Interviewer: What stands out at this site on the Fe-S metabolism associated domain-containing protein from Spirochaetaceae?

Designer: A methionine on a helix, offering a greasy surface amid glutamates. All structures and binding changes here are computational predictions, not observations.

Interviewer: The target sequence is: MDTNMTKDLAAMHGYFDEITEELLMLREIDNLEMYRLLTDLGKELKELSPEECTEENYVYGCISNVYIVDEYDQGRIFYRGNSDAHVVRGYLAILLNALSGLTPEDVITGTKEAVEAFARKTDLKASLTPNRANAFGNIYKLMVEKAARRLAGGGGNPGSV

The starting 66-residue minibinder, our first baseline, is: MKITPEEFVKKYPGGIDSPLALEYRDRKERERLEAIEKRYPGKKEEIEKLRKFYERTEREHRAKLQ

This is the structural model for those sequences.
């Protein structure tokens, strides 16, 4: 079954608002509960095939190994990814869900402020470890680069994706 | 949504917002909140905020399905 669903920026904002609110409410109970939700979200990520684990798909500048792939379908970009670090997988899952289904143009021009606000609200200022800050920002950077490539190359046959 | 798309296809052929899928989602959230209550008996007010959050967000989501 095809699970790729189209999305607009309003839906992306709604997703970030809901997940931020939930993470912060869990943190109010105990930081462990916030990390448990992140870990649970990361368990939903599927393994990538060895052929998908290429240098083009690798997120540089992270201590953790992170890979991101994209698919382009009917003018919309859809992301998949995985990591060997539990908390990173949680943040990755959130970014993949938030941005999948947008047009490449919307990813490039319309997501930065929302992503930065999410990172700021859940990362409690820059007091968190540099590894988590680096992973989140570098994941987003690669996602934008993939969207830019789709926008620049969008002259392919409609059915060839 | 707390259930994977593949799990929904197998369990709920009517989609992720079929009546059975909604009942499953409600049950899983109740179970999660009960587990948190057991781990943190002194956090009733905070847990009630989580319950109200789930109720509000699901109500808003289900209203869009109409």
């Amino acid at each position: 079954m095809d699970t790729n669903m189209t999305k607009d920026l309003a839906a992306m904002h709604g997703y970030f608002d809901e997940i931020t609110e939930e993470l912060l409410m869990l943190r109010e109970i105990d930081n462990l509960e916030m990390y448990r939700l992140l870990t649970d979200l990361g368990k939903e990520l599927k393994e990538l095939s060895p052929e998908e684990c290429t240098e083009e798909n690798y997120v540089y500048g992270c201590i953790s190994n992170v890979y991101i792939v994209d698919e382009y379908d009917q003018g919309r970009i859809f992301y998949r990814g995985n990591s060997d670090a539990h908390v990173v997988r949680g943040y990755l899952a959130i970014l993949l869900n938030a941005l999948s289904g947008l047009t490449p143009e919307d990813v490039i021009t319309g997501t930065k402020e929302a992503v930065e606000a999410f990172a700021r609200k859940t990362d409690l200022k820059a007091s968190l470890t540099p590894n988590r800050a680096n992973a989140f920002g570098n994941i987003y950077k690669l996602m934008v680069e993939k969207a830019a490539r789709r926008l620049a190359g969008g002259g392919g046959n409609p059915g060839s994706v | 949504m707390k259930i994977t798309p593949e799990e929904f296809v197998k369990k709920y052929p009517g989609g992720i917002d079929s009546p059975l899928a909604l009942e499953y989602r409600d049950r899983k959230e109740r179970e999660r909140l009960e587990a948190i209550e057991k781990r943190y008996p002194g956090k009733k007010e905070e847990i009630e905020k989580l319950r109200k959050f789930y109720e509000r967000t699901e109500r808003e989501h289900r209203a869009k399905l109409q």

What does the binder mutation pair T4S/R56H do?

Designer: The modelled interaction gets weaker. Binder Arg56, on helix 3, forms a salt bridge with target Glu21, which the shorter, mostly neutral histidine loses. Loop position 4 has no steady contact either way, so the bridge is the likelier cause.

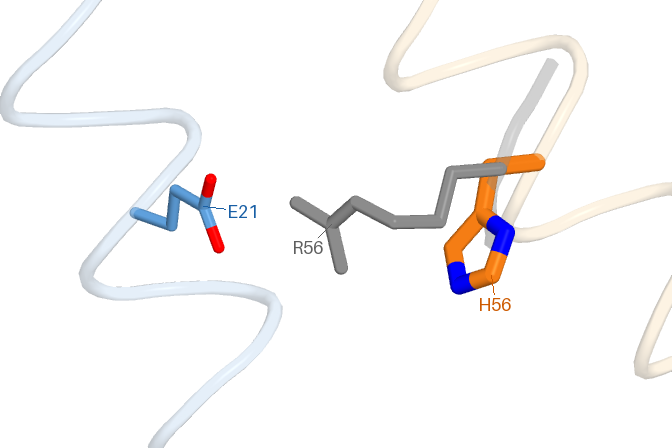
R56H beside target Glu21, with the old side chain gray, the new one orange and target residues blue. Each close-up shows one of several predicted models, with close polar atoms joined by dashes; the text counts only contacts that most of the models share.

Interviewer: And R32V/Y40K?

Designer: The modelled interface deteriorates sharply, leaving no reliable placement. In the baseline, Arg32 on binder helix 2 pairs with target Glu22, while the binder's loop residue Tyr40 lies against target Ile29 and hydrogen-bonds to Asp30 and Glu33. Either loss could matter.

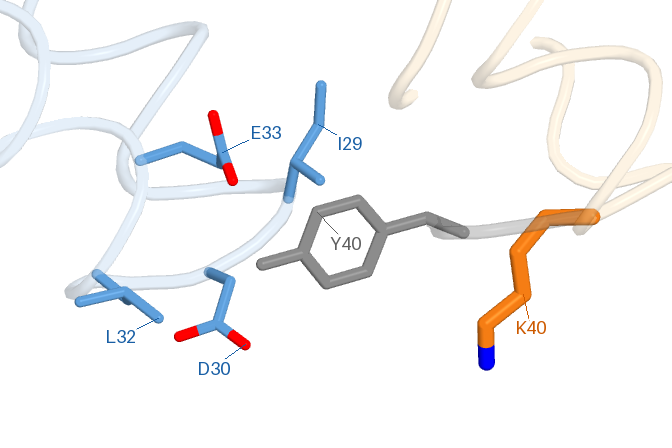
Y40K laid onto the earlier pose, with target Ile29, Asp30, Leu32 and Glu33.

Interviewer: What about R39K?

Designer: It is predicted to diminish binding, and the placement becomes uncertain. Arg39, on binder helix 2, bridges to target Glu33 despite lying near target Arg36. Lysine keeps the charge, so arginine's reach or broad hydrogen-bonding tip may count.

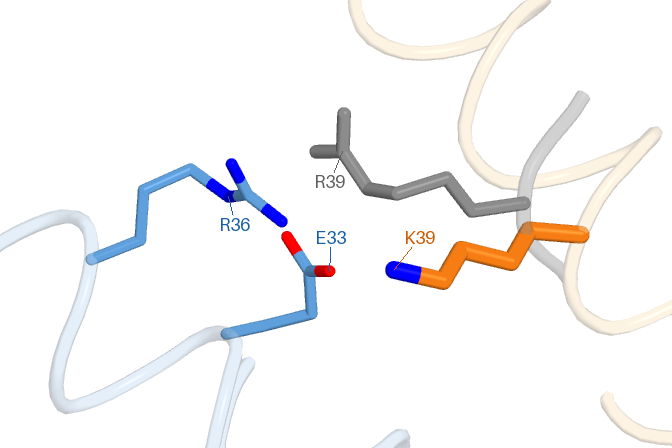
R39K with target Glu33 and Arg36.

Interviewer: How does K49R/R56I fare?

Designer: The modelled interaction gets much weaker, with no dependable pose. Binder Lys49 and Arg56 normally pair with target Glu28 and Glu21 from helix 3. Arginine could preserve the first bridge, but isoleucine cannot make the second.

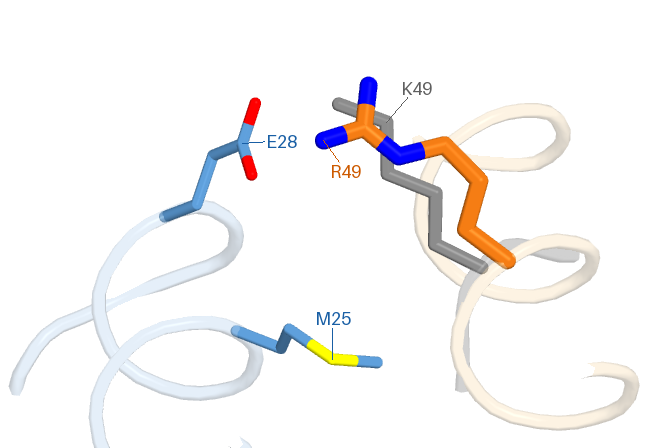
K49R laid onto the earlier pose, with target Met25 and Glu28.

Interviewer: And K2I/L50F?

Designer: This candidate is predicted to diminish binding greatly and finds no convincing pose. Binder Lys2 has no steady contact, whereas Leu50 on helix 3 rests against target Met25 and Leu26. A phenyl ring may crowd that patch, though neither mutation is isolated.

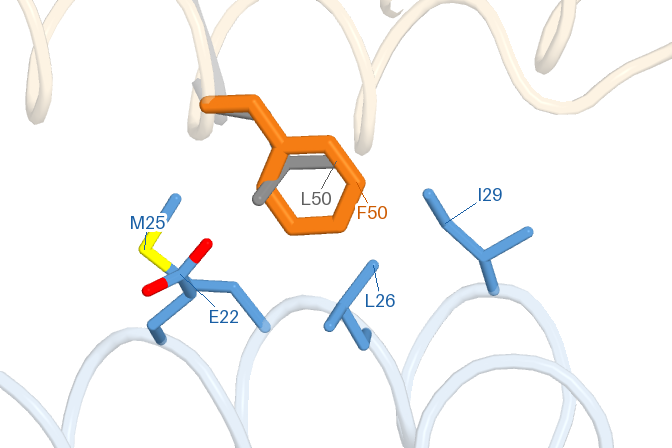
L50F laid onto the earlier pose, with target Glu22, Met25, Leu26 and Ile29.

Interviewer: What happens with E46P?

Designer: The modelled interface improves greatly, making this the baseline. Binder Glu46, early in helix 3, puts a negative charge beside target Glu28. Proline removes it while still touching Glu28 and Ile29. The pose shifts: binder Tyr24 gains a hydrogen bond to target Glu44, and binder Arg32 meets target Leu26. Charge relief and a stiffer backbone may both contribute.

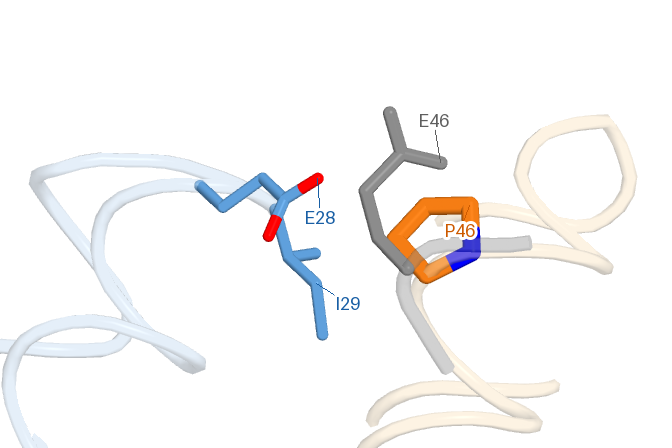
E46P with target Glu28 and Ile29.

Interviewer: And L50E/F53I?

Designer: Here the modelled interaction gets far weaker, and no pose is trustworthy. Binder Leu50 covers target Met25, while Phe53, a turn along, spreads across Met25, Glu18, Glu21 and Glu22. Adding acid and removing the broad ring probably spoils that nonpolar cover.

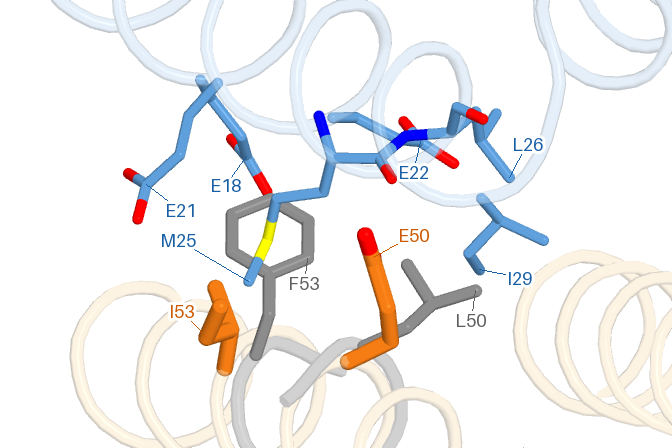
L50E/F53I laid onto the earlier pose, with target Glu18, Glu21, Glu22, Met25, Leu26 and Ile29.

Interviewer: What about K10H/F53K?

Designer: The modelled interface deteriorates badly. Binder Lys53 touches the same residues as the ring and even bridges to target Glu22, but the pose shifts, losing the Tyr24 and Arg32 contacts that came with proline. On binder helix 1, His10 also loses lysine's faint touch on target Glu44 and Lys46. An extra salt bridge need not compensate for a worse fit.

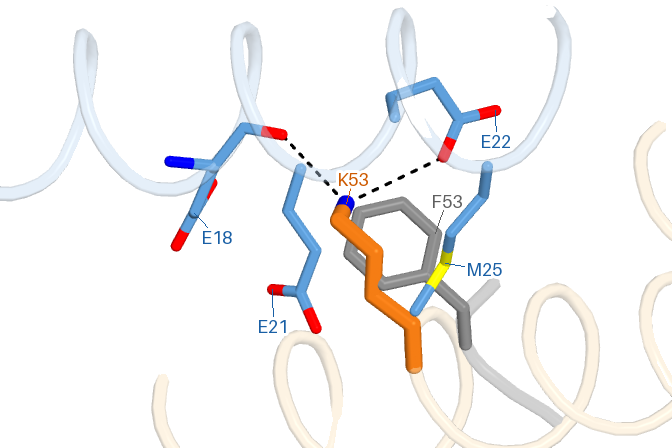
F53K with target Glu18, Glu21, Glu22 and Met25.

Interviewer: And R56E alone?

Designer: It is predicted to diminish binding severely, leaving no credible pose. The binder's bridge to target Glu21 gives way to an acid that would presumably repel it. Both earlier candidates that remove this positive charge fit that reading.

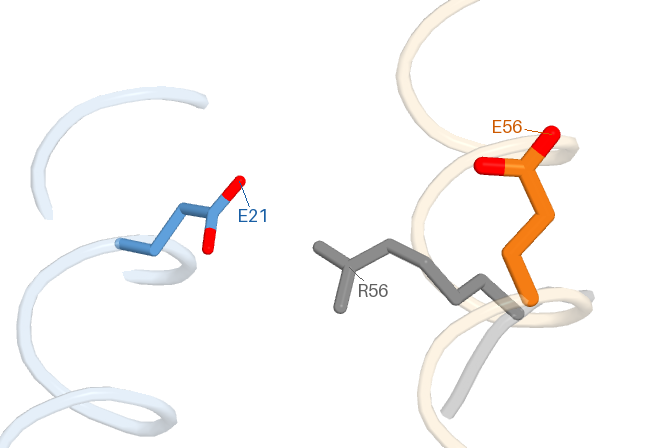
R56E laid onto the earlier pose, with target Glu21.

Interviewer: How about R32L/F53Y?

Designer: The modelled interaction gets much weaker, without a settled placement. Binder Arg32 now bridges target Glu22 and Asp40, which leucine cannot do. Tyrosine keeps the ring over target Met25 but adds a hydroxyl, whose own effect is unresolved.

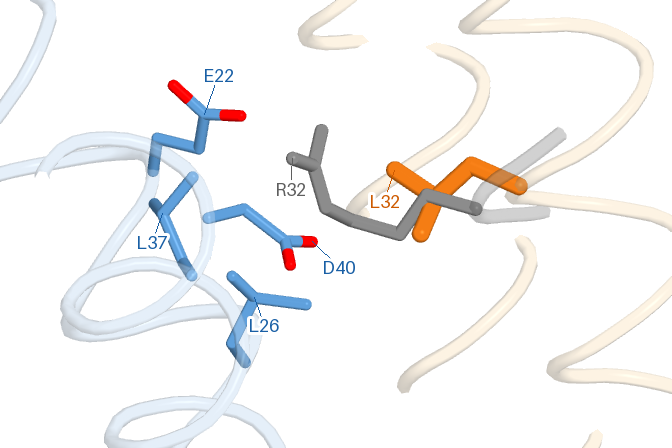
R32L laid onto the earlier pose, with target Glu22, Leu26, Leu37 and Asp40.

Interviewer: And R32N?

Designer: Again the modelled interface deteriorates sharply. In a different pose, binder Asn32 touches target Leu26 and Ile29 and hydrogen-bonds to Glu33, but both salt bridges are gone. This single mutation suggests that the position needs length and positive charge.

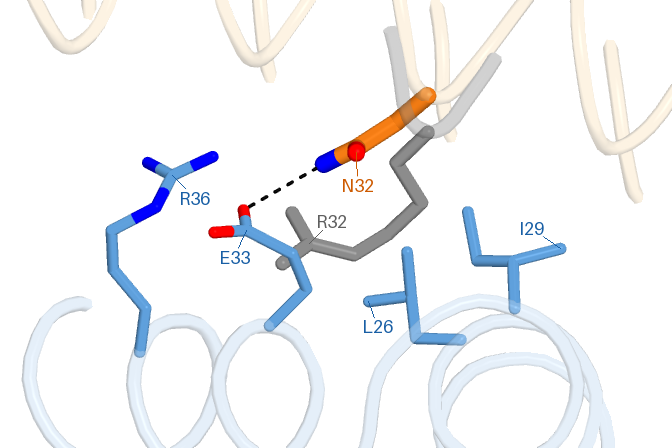
R32N with the old binder laid onto the new pose, showing target Leu26, Ile29, Glu33 and Arg36.

Interviewer: What does P46S do?

Designer: The modelled interaction gets far weaker. Serine touches target Ile29 but not Glu28, and the shifted binder loses its Tyr24 contacts with Glu44 and its Arg32 contact with Leu26. A new bridge from binder Glu6 to target Lys46 doesn't compensate. Serine is also uncharged, so proline's advantage probably involves shape or rigidity.

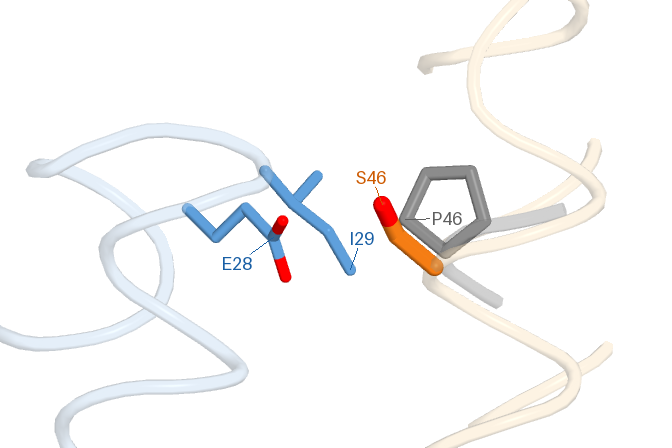
P46S with target Glu28 and Ile29.

Interviewer: And G15N/K64R?

Designer: The pair is predicted to boost binding and becomes the baseline. Neither original residue has steady contacts. Now Asn15, in a binder loop, leans on target Met5, and Arg64 on helix 3 bridges to target Glu18. Binder Lys10, Gly14 and Ile16 also gain contacts with target Glu44, Lys7 and Asn97, respectively. Either mutation could be responsible.

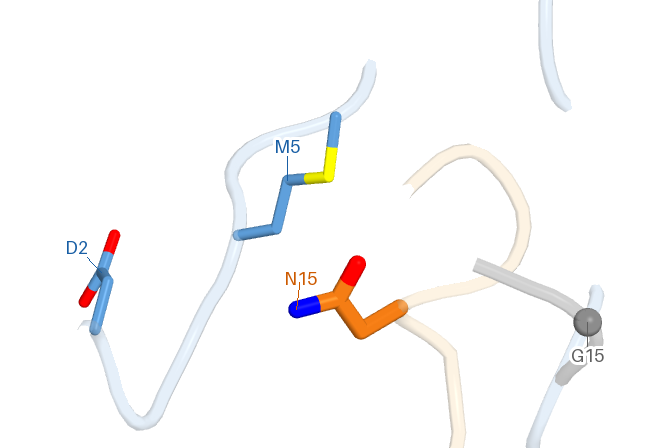
G15N with the old binder laid onto the new pose, showing target Asp2 and Met5.

Interviewer: What about F8Y/E29H?

Designer: The modelled interface improves, and both mutations join the baseline. On binder helix 2, His29 replaces an acid near target Glu18 and Glu22, plausibly easing repulsion while only grazing them. On helix 1, Tyr8 trades phenylalanine's contact with target Met1 for light touches on Asp2, Thr3 and Met5. Binder Tyr12 gains a hydrogen bond to target Asp2's backbone, though binder Gly14 loses one to Asn97. The credit can't be divided.

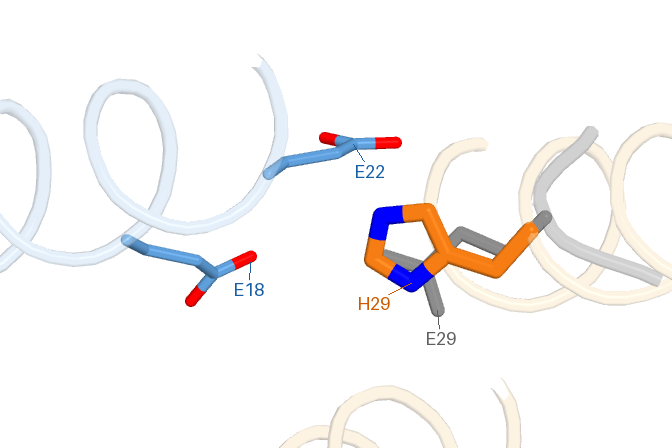
E29H with target Glu18 and Glu22.

Interviewer: And R32F/R39A?

Designer: That candidate is predicted to diminish binding greatly, and its pose differs. Binder Phe32 still touches target Leu26 but loses Leu37 and the bridges to Glu22 and Asp40. Ala39 loses the bridge to target Glu33. Greasy contact seems a poor substitute for these charge pairs.

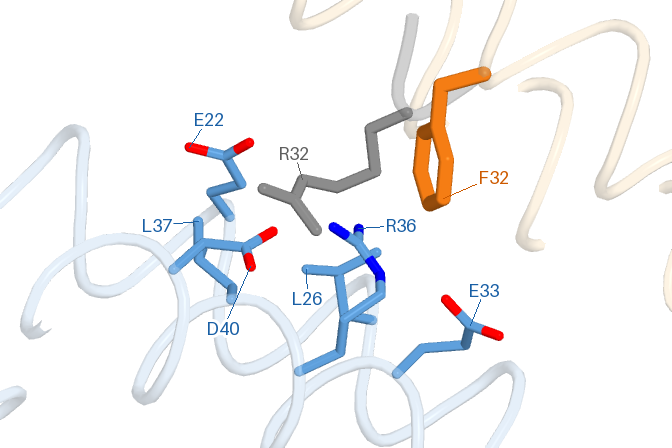
R32F with target Glu22, Leu26, Glu33, Arg36, Leu37 and Asp40.

Interviewer: How does Y40S/K49R fare?

Designer: The modelled interaction is about unchanged, so the baseline stays. Binder Arg49 keeps the bridge to target Glu28, while Ser40 loses tyrosine's hydrogen bonds and just brushes target Ile29. The contacts don't explain why this costs so little. Tyr40 may be dispensable here, or arginine may offset its loss.

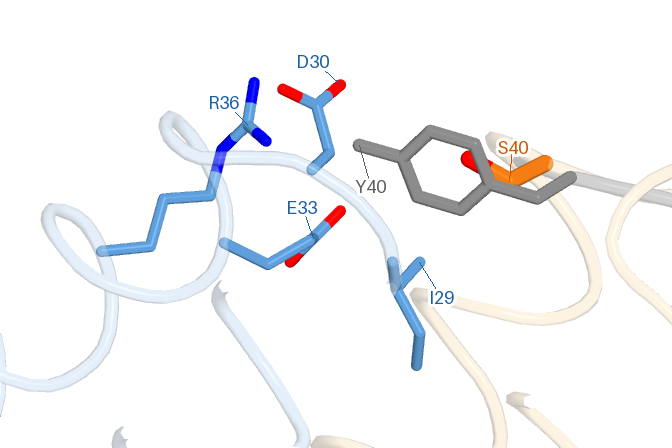
Y40S with target Ile29, Asp30, Glu33 and Arg36.

Interviewer: And Y12S/L50I?

Designer: The modelled interaction gets weaker. In the binder loop, Ser12 loses tyrosine's hydrogen bond and packing along target Asp2, Thr3 and Asn4. Binder Ile50 keeps target Met25 and Leu26 but loses Ile29, and binder Pro46 slips off Glu28. Either mutation could loosen the fit.

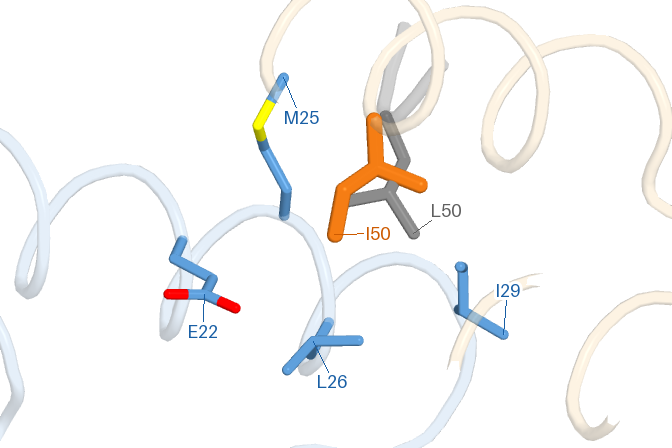
L50I with target Glu22, Met25, Leu26 and Ile29.

Interviewer: Which design is best overall?

Designer: The one carrying F8Y/G15N/E29H/E46P/K64R. Its modelled interface is confident and greatly improved over the start, although Arg64's bridge is no longer among its steady contacts.

Its sequence is: MKITPEEYVKKYPGNIDSPLALEYRDRKHRERLEAIEKRYPGKKEPIEKLRKFYERTEREHRARLQ

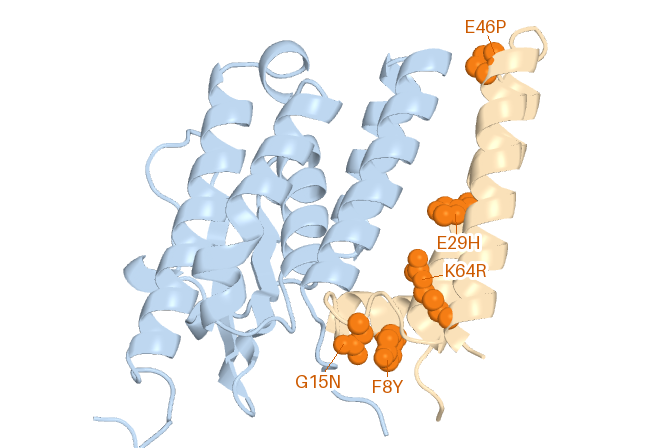
The final complex, with the target pale blue, the binder pale orange and side chains that differ from the start as orange spheres.

Interviewer: So what does this target want from a binder?

Designer: The predictions favor positive side chains facing its acids: binder Arg32 for target Glu22 and Asp40, Arg39 for Glu33, Arg56 for Glu21, and lysine or perhaps arginine at 49 for Glu28. They favor proline at binder position 46, against target Glu28 and Ile29. Less directly, since their mutations come in pairs, they support binder Leu50 and Phe53 over the Met25 patch, and Tyr12 and Asn15 along the target's N-terminal loop. They argue against acids facing the target's glutamates, shortening those arginines, and putting charges on the nonpolar patch.